Q: What is the starting design, and how does it sit? It is a 94-residue minibinder against a protein listed as a serine/threonine protein kinase from unclassified Caudoviricetes, possibly just one domain of it.

Target sequence: MANTAHFKDAEFKCKHCGEVKLDQQLVSLLELVRLRFGKPVVVTSGYRCEEHNANVGGAKKSKHILGIAADIKVKGVQPSAVFDFLDDTFPNCYGIGLYSGWVHIDVRQDKARWG

Starting binder: MKKLSKKERKLAKRFRKLYKNHDKFKKTKRFIKLDLKVSESEKMRKVLLDVVVDFAKNGPSKKGNKKFYKKLLKFSKEDQEALLATFVFFILNQ

Structure prediction before any mutation:
């Protein structure tokens, strides 16, 4: 269900097993990011199967395993600007993590911030 | 009482038609062209972002819809169509 105007399911597939799990709310958030900055949004990591998640050192309860998380880069936009937009827009929900080269976003039911 | 103007009612009628026909229209070259038109315009992106964020936070509302239609009236007919079509796309989560 990720066939929106700017995202395809294949962008979120696990790099190990090739399968995809993808929550539509996540795609909607990524569309908002693209709309805000007017630049390509690159999904560097989407769904991870349990084996792939372990191989890349991901947390056992990683939201990437549930298909509700993405690590993203926005061409020409600092990760902190993407983080600030998401945090300002949705101050009371979602998991948002700031890294030196990307932002993690997930559609968890509670709130989490790191970075 | 804050009723829709005649011009705003025409936009609301167009919105409902786009909403009703969304599943077929989203697959057309016409929709893709309209979507690109919004994507390429900072001014149009800002208008769309404002209404989509308001919708996400507050749900559908007559006040929010009227505010959006009022802004649309400042655009050409083609740009009005583009903003309406892309807003419909956003709220249907397609």
């Amino acid at each position: 269900m990720a066939n929106t105007a700017h995202f395809k399911d294949a962008e979120f597939k696990c790099k190990h097993c090739g399968e995809v799990k993808l929550d539509q709310q996540l795609v909607s958030l990524l569309e908002l990011v693209r709309l805000r900055f007017g630049k390509p949004v690159v999904v560097t990591s989407g769904y991870r199967c349990e084996e792939h998640n372990a191989n890349v050192g991901g947390a056992k309860k990683s939201k990437h395993i549930l298909g509700i998380a993405a690590d993203i880069k926005v061409k020409g936009v600092q990760p902190s600007a993407v983080f600030d937009f998401l945090d300002d827009t949705f101050p009371n929900c979602y998991g948002i993590g700031l890294y030196s080269g990307w932002v993690h976003i997930d559609v968890r039911q509670d709130k989490a911030r790191w970075g | 009482m804050k009723k829709l103007s005649k011009k705003e009612r025409k936009l609301a009628k167009r919105f409902r038609k786009l909403y009703k026909n969304h599943d077929k229209f989203k697959k057309t070259k016409r929709f893709i062209k309209l979507d690109l038109k919004v994507s390429e315009s900072e001014k149009m992106r800002k208008v769309l972002l404002d209404v989509v964020v308001d919708f996400a936070k507050n749900g559908p509302s007559k006040k929010g819809n009227k505010k959006f239609y009022k802004k649309l009236l400042k655009f050409s007919k083609e740009d009005q169509e583009a903003l309406l079509a892309t807003f419909v796309f956003f709220i249907l989560n397609q």

A: Every structure and outcome here is a computational prediction, and none comes from an assay. The binder's third helix lies across a helical surface of the target. Its Leu48 touches target Leu35, its Leu49 meets target Leu35, Arg36 and Phe85, and its Val52 meets target Leu32. Binder Val53 and Lys57 rest on target Thr89, while binder Arg45 hydrogen-bonds to the backbone of target Leu35.

From the second helix, Asp35 and Ser39 hydrogen-bond to target His6 and Arg34, respectively. From the fifth, Phe89 covers target Thr4 and Ala5, and Phe90 touches target Leu32. Each trial edits the binder and is compared with the template, the best design up to that point.

Q: What does S39G do?

A: It is predicted to bind worse. Glycine lacks the hydroxyl that bonds to target Arg34 and makes no steady contact of its own. Binder Arg45 also loses its backbone hydrogen bond, and glycine's flexibility may loosen the second helix. Ser39 stays.

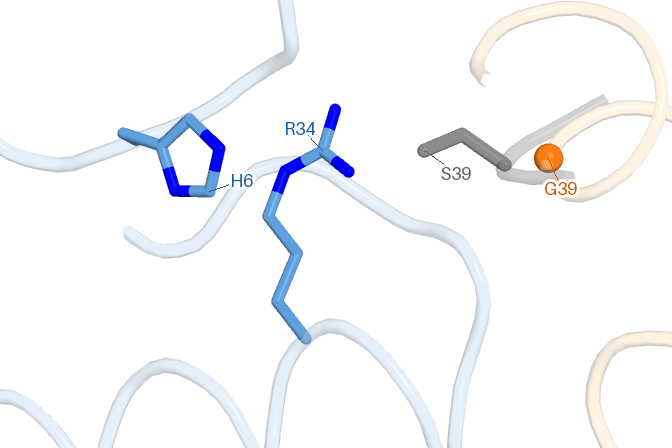
S39G near target His6 and Arg34, with the old side chain in gray, the new in orange and target residues in blue. In every panel, a dashed line is a polar contact in that particular model; some don't hold up in repeat predictions, and the text doesn't count them.

Q: And F90Y, in the fifth helix?

A: This ranks better and becomes the template. The ring trades its contact with target Leu32 for packing on target Glu31 and Leu35. Tyrosine may suit this boundary between polar and greasy surface, although no hydrogen bond appears for its hydroxyl.

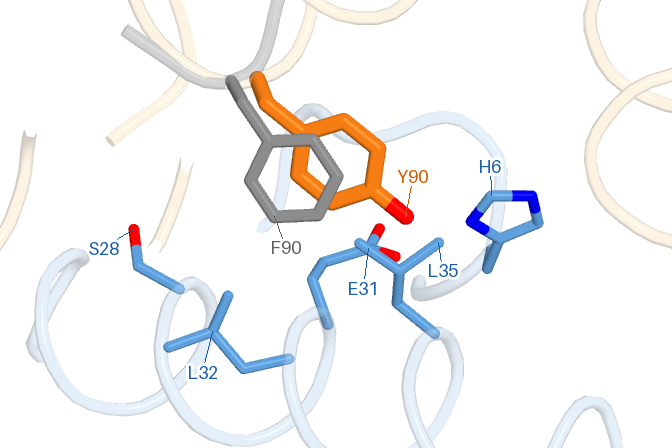
F90Y with target Glu31, Leu32 and Leu35.

Q: What happens with L49K/V53A?

A: The pair is predicted to destabilize the complex severely, and is dropped. No reliable bound arrangement emerges. Lysine brings a charge to where leucine meets target Leu35, Arg36 and Phe85, and alanine offers less surface to target Thr89. Either edit could be responsible.

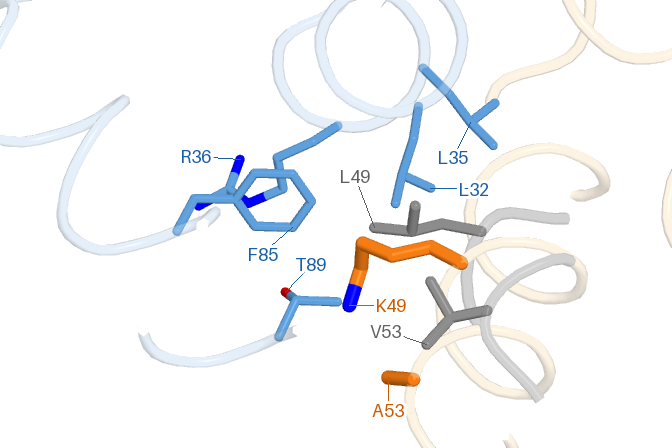
L49K/V53A with target Leu35, Arg36, Phe85 and Thr89.

Q: How does R45K fare?

A: It ranks far worse, and the binder cannot be placed with confidence. Arginine lies against target Leu35 and Gly38 while bonding to that leucine's backbone. Lysine keeps the charge but lacks the reach and the flat guanidinium group, so charge alone seems insufficient.

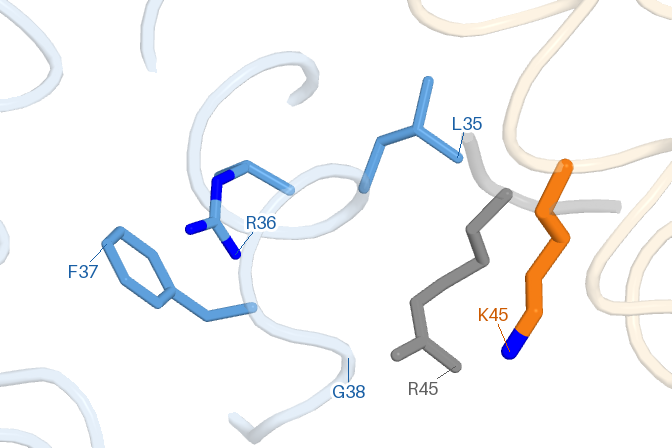
R45K beside target Leu35, Arg36, Phe37 and Gly38.

Q: What about R45E, which reverses the charge?

A: The predicted effect is negative. Glutamate still touches target Leu35 but cannot donate the backbone hydrogen bond. The binder shifts, losing its bonds to target His6 and Arg34. Its Asp35 now bonds to the backbone of target Ala5, but sits near the like-charged target Glu31. The contacts do not explain why glutamate costs less than lysine. Arg45 is kept.

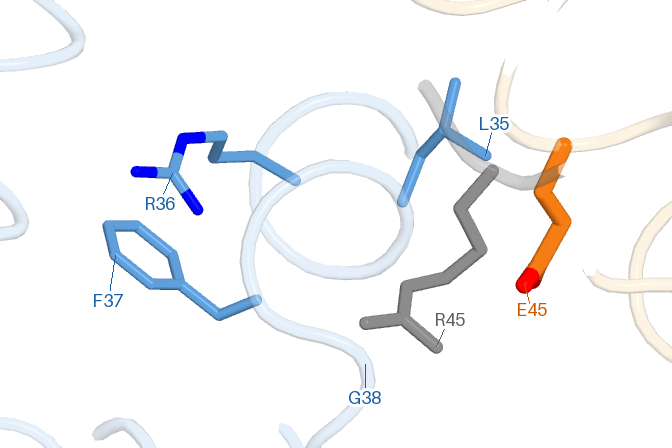
R45E with target Leu35 and Gly38.

Q: What does L49I do in the third helix?

A: It is predicted to be strongly deleterious. Isoleucine still touches target Leu35 and Phe85, and exchanges target Arg36 for target Leu32. That modest change hardly explains so large a loss. Branching close to the backbone may fit this pocket, or the helix, less well than leucine's shape does.

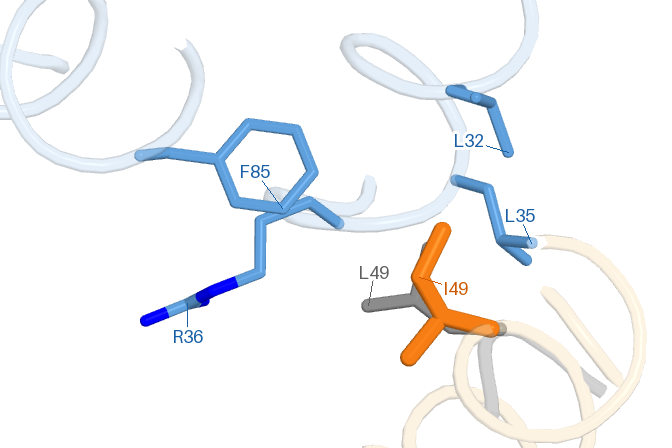
L49I among target Leu32, Leu35, Arg36 and Phe85.

Q: And V53E, one turn along?

A: This is predicted to bind much worse, with no dependable docking. Valine packs against target Thr89, at the edge of the hydrophobic patch. A carboxylate there would probably give up water without finding a partner. The template keeps Val53.

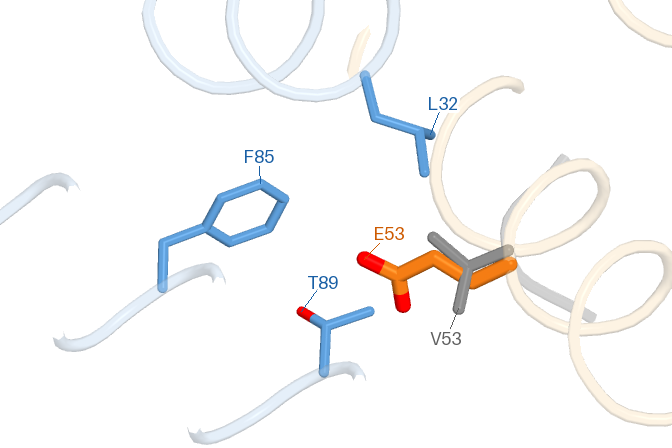
V53E near target Leu32, Phe85 and Thr89.

Q: How does R45V compare?

A: It ranks far below the template, and its placement is uncertain. Valine is short and has no side-chain donor, so it presumably can neither reach target Gly38 nor replace arginine's bond to the target backbone.

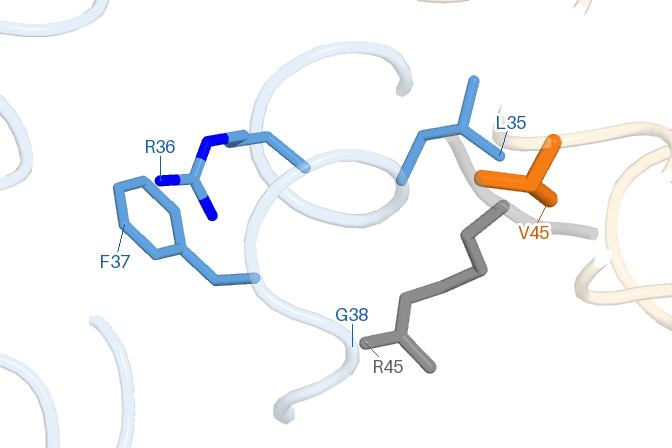
R45V alongside target Leu35 and Gly38.

Q: What comes of L48F?

A: The predicted effect is strongly negative. Phenylalanine touches target Leu35 just as leucine does, but the binder moves. Its hydrogen bonds to target His6 and Arg34 disappear, and its Asp35 approaches target Glu31. Binder Asp35 and Leu36 gain packing on target Ala5, apparently without making up the loss. The ring may be too bulky here, and Leu48 stays.

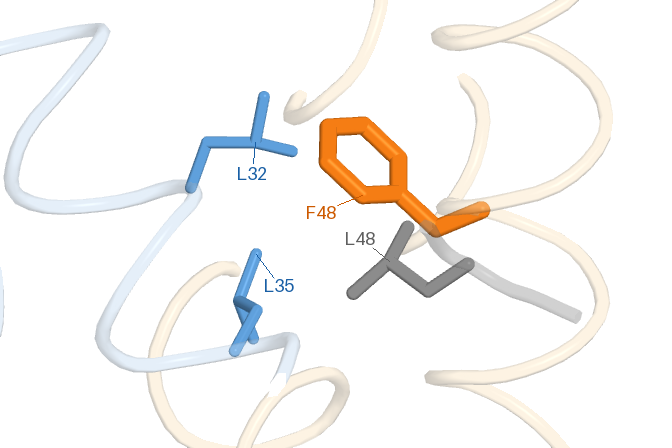
L48F with target Leu32 and Leu35.

Q: What about R45F?

A: It is predicted to destabilize the complex greatly, and no trustworthy binding mode is found. A phenyl ring offers a flat surface but cannot hydrogen-bond to the backbone of target Leu35. Together with lysine, glutamate and valine, it suggests that the site favors arginine's combination of length and hydrogen-bonding geometry.

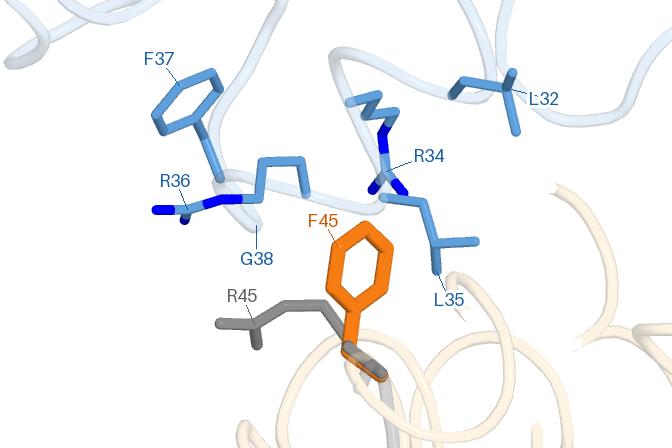
R45F, with the variant laid onto the earlier design's pose, near target Leu35, Arg36 and Gly38.

Q: What does F89W do?

A: It is predicted to be about neutral. Tryptophan keeps the packing on target Thr4 and Ala5 and extends to target Glu31. There seems to be room for a larger ring, but the added contact brings no clear gain, so the binder retains Phe89.

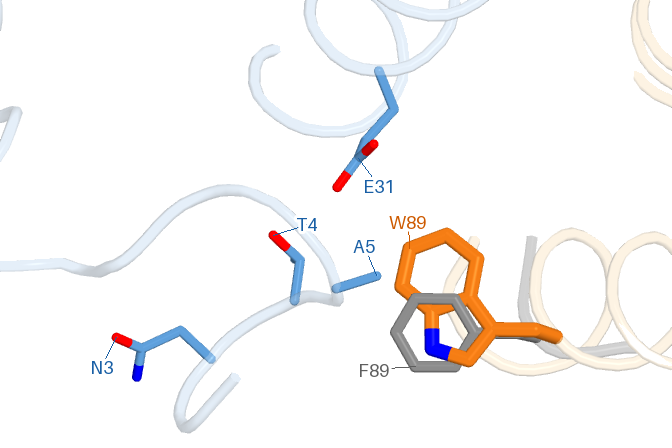
F89W with target Thr4, Ala5 and Glu31.

Q: And S39Y, in the second helix?

A: It is predicted to bind better, and is carried forward. In place of serine's hydrogen bond to target Arg34, tyrosine packs on that arginine and on target Gly38, and bonds to the backbone of target Lys39. It probably helps by covering more surface while still offering a hydroxyl, whereas glycine offers neither.

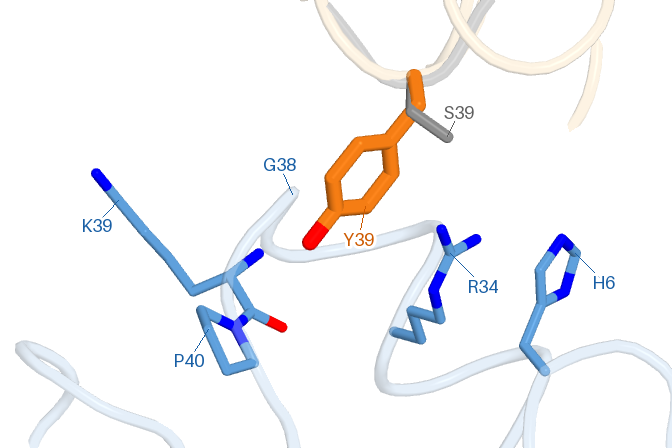
S39Y with target Arg34, Gly38 and Lys39.

Q: How does Y39D/Q94H turn out?

A: It ranks much worse. Aspartate forms a salt bridge with target Arg34 but gives up tyrosine's packing and backbone bond. At the binder's end, glutamine only grazes target Gln24 and Ser28, while histidine packs on target Thr4, Ser28 and Glu31 and bonds to that serine through its own backbone. Binder Phe89 loses contact with target His6. Losing the tyrosine is a plausible cause, but the edits cannot be separated, and neither is kept.

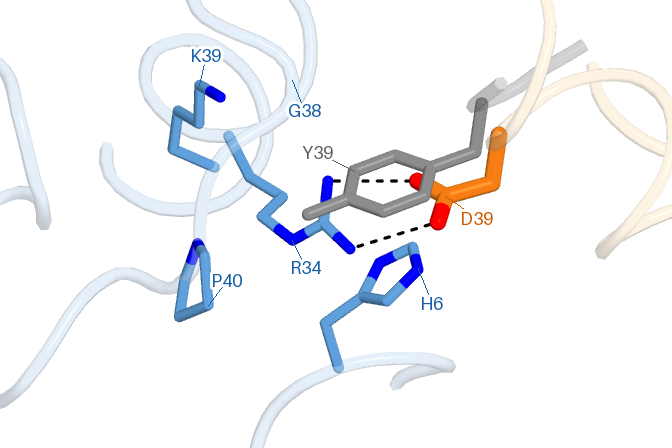
Y39D near target Arg34, Gly38 and Lys39.

Q: What about D35M/Y90F?

A: The pair is predicted to be beneficial and becomes the template. Methionine replaces the hydrogen bond to target His6 with packing on target Thr4 and Ala5. The restored phenylalanine touches target Glu31, Leu32 and Leu35. The binder shifts, bringing its Ile32 onto target Asn3 and Thr4 and its Leu36 onto target Ala5. Binder Tyr39 and Arg45 leave target Gly38, and the tyrosine's bond to target Lys39 is lost.

A broader nonpolar face against the target's N-terminal loop may explain the gain, though neither edit can take the credit alone.

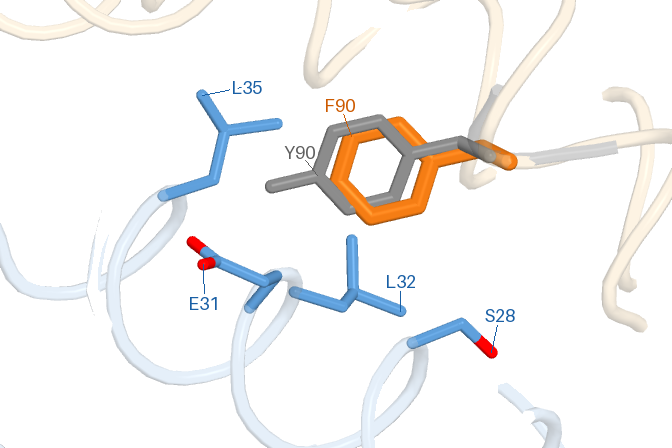
Y90F, with the old binder laid onto the new pose, near target Glu31, Leu32 and Leu35.

Q: What is the effect of L36Q/L49R?

A: It is predicted to be highly deleterious, leaving no convincing bound structure. Glutamine makes the contact with target Ala5 polar, and arginine brings a positive charge beside target Leu35, Arg36 and Phe85. Both could hurt, and their shares are unknown. Both leucines stay.

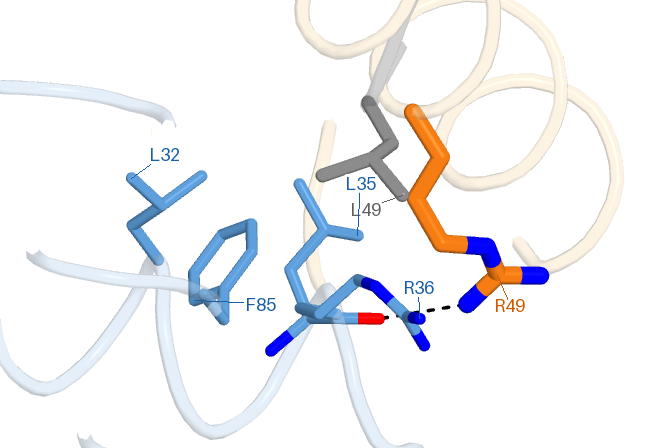
L49R among target Leu35, Arg36 and Phe85.

Q: And L49E by itself?

A: This is predicted to bind far worse, again without a well-defined docking. Glutamate might seem a partner for target Arg36, but it would also lie against target Leu35 and Phe85. With the isoleucine result, this suggests that the pocket selects for both nonpolar character and shape.

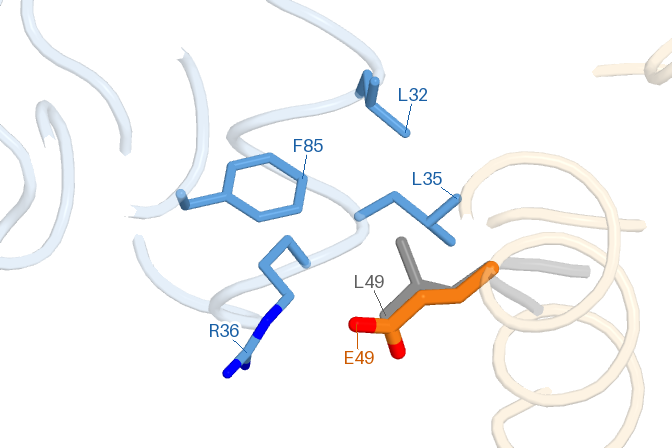
L49E with target Leu35, Arg36 and Phe85.

Q: What does I32F do?

A: It ranks worse. Isoleucine sits on target Asn3 and Thr4, whereas phenylalanine sits on target Thr4 and Ala5. The ring may crowd a spot that binder Met35 and Leu36 already cover, though the contacts do not settle this. Ile32 remains.

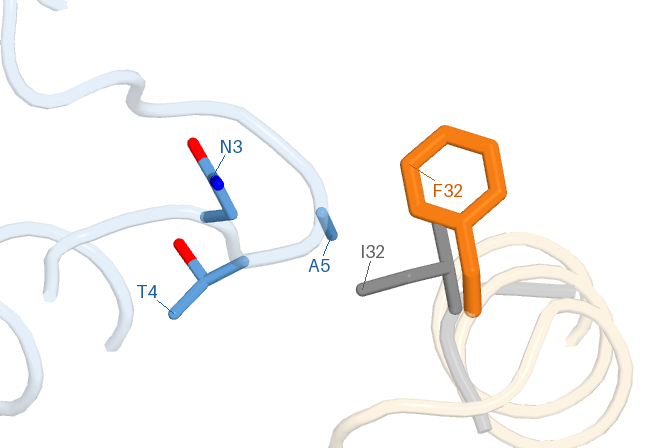
I32F beside target Asn3, Thr4 and Ala5.

Q: How about V52L?

A: It ranks about the same, so the template is unchanged. Both side chains pack on target Leu32. Binder Phe90 gains target Ser28, while binder Ile32 loses target Asn3 and binder Val53 loses target Phe85. These small rearrangements may cancel out.

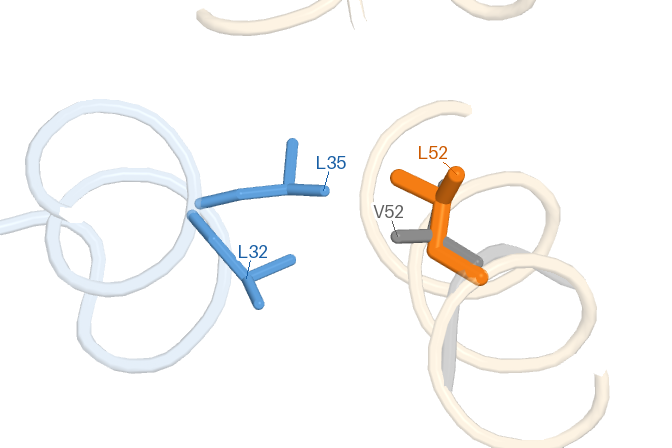
V52L with target Leu32 and Leu35.

Q: Which design is best overall?

A: The one carrying D35M/S39Y, with position 90 back at its original phenylalanine. It is predicted to bind far better than the start, and its interface is modelled with confidence.

Final binder: MKKLSKKERKLAKRFRKLYKNHDKFKKTKRFIKLMLKVYESEKMRKVLLDVVVDFAKNGPSKKGNKKFYKKLLKFSKEDQEALLATFVFFILNQ

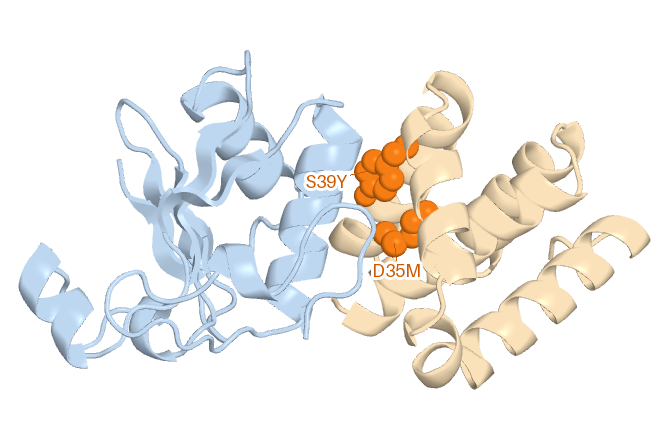
The whole final complex, with the target in pale blue, the binder in pale orange and side chains that differ from the start as orange spheres.

In this model, binder Tyr39 lies against target Ala5, His6, Arg34 and Leu35 and hydrogen-bonds to target Glu31. Binder Lys57 forms a salt bridge with target Asp88.

Q: So what does this target want from a binder?

A: The predictions favor a closely fitted hydrophobic core over target Leu32, Leu35 and Phe85. That means leucines at binder positions 48 and 49, valine at 53, and valine or leucine at 52. Beside this core they favor Arg45, bonded to the backbone of target Leu35.

Around the rim, they favor tyrosine at binder position 39 and aromatic rings at 89 and 90, where the choice of ring is more flexible. The best design covers the target's N-terminal loop with its Ile32, Met35 and Leu36, although methionine is only tested alongside another edit.

They disfavor charge at binder positions 49 and 53, isoleucine at 49, phenylalanine at 32 or 48, glycine at 39, and every replacement tried for Arg45. Near the core, even a chemically similar side chain can carry a large predicted cost.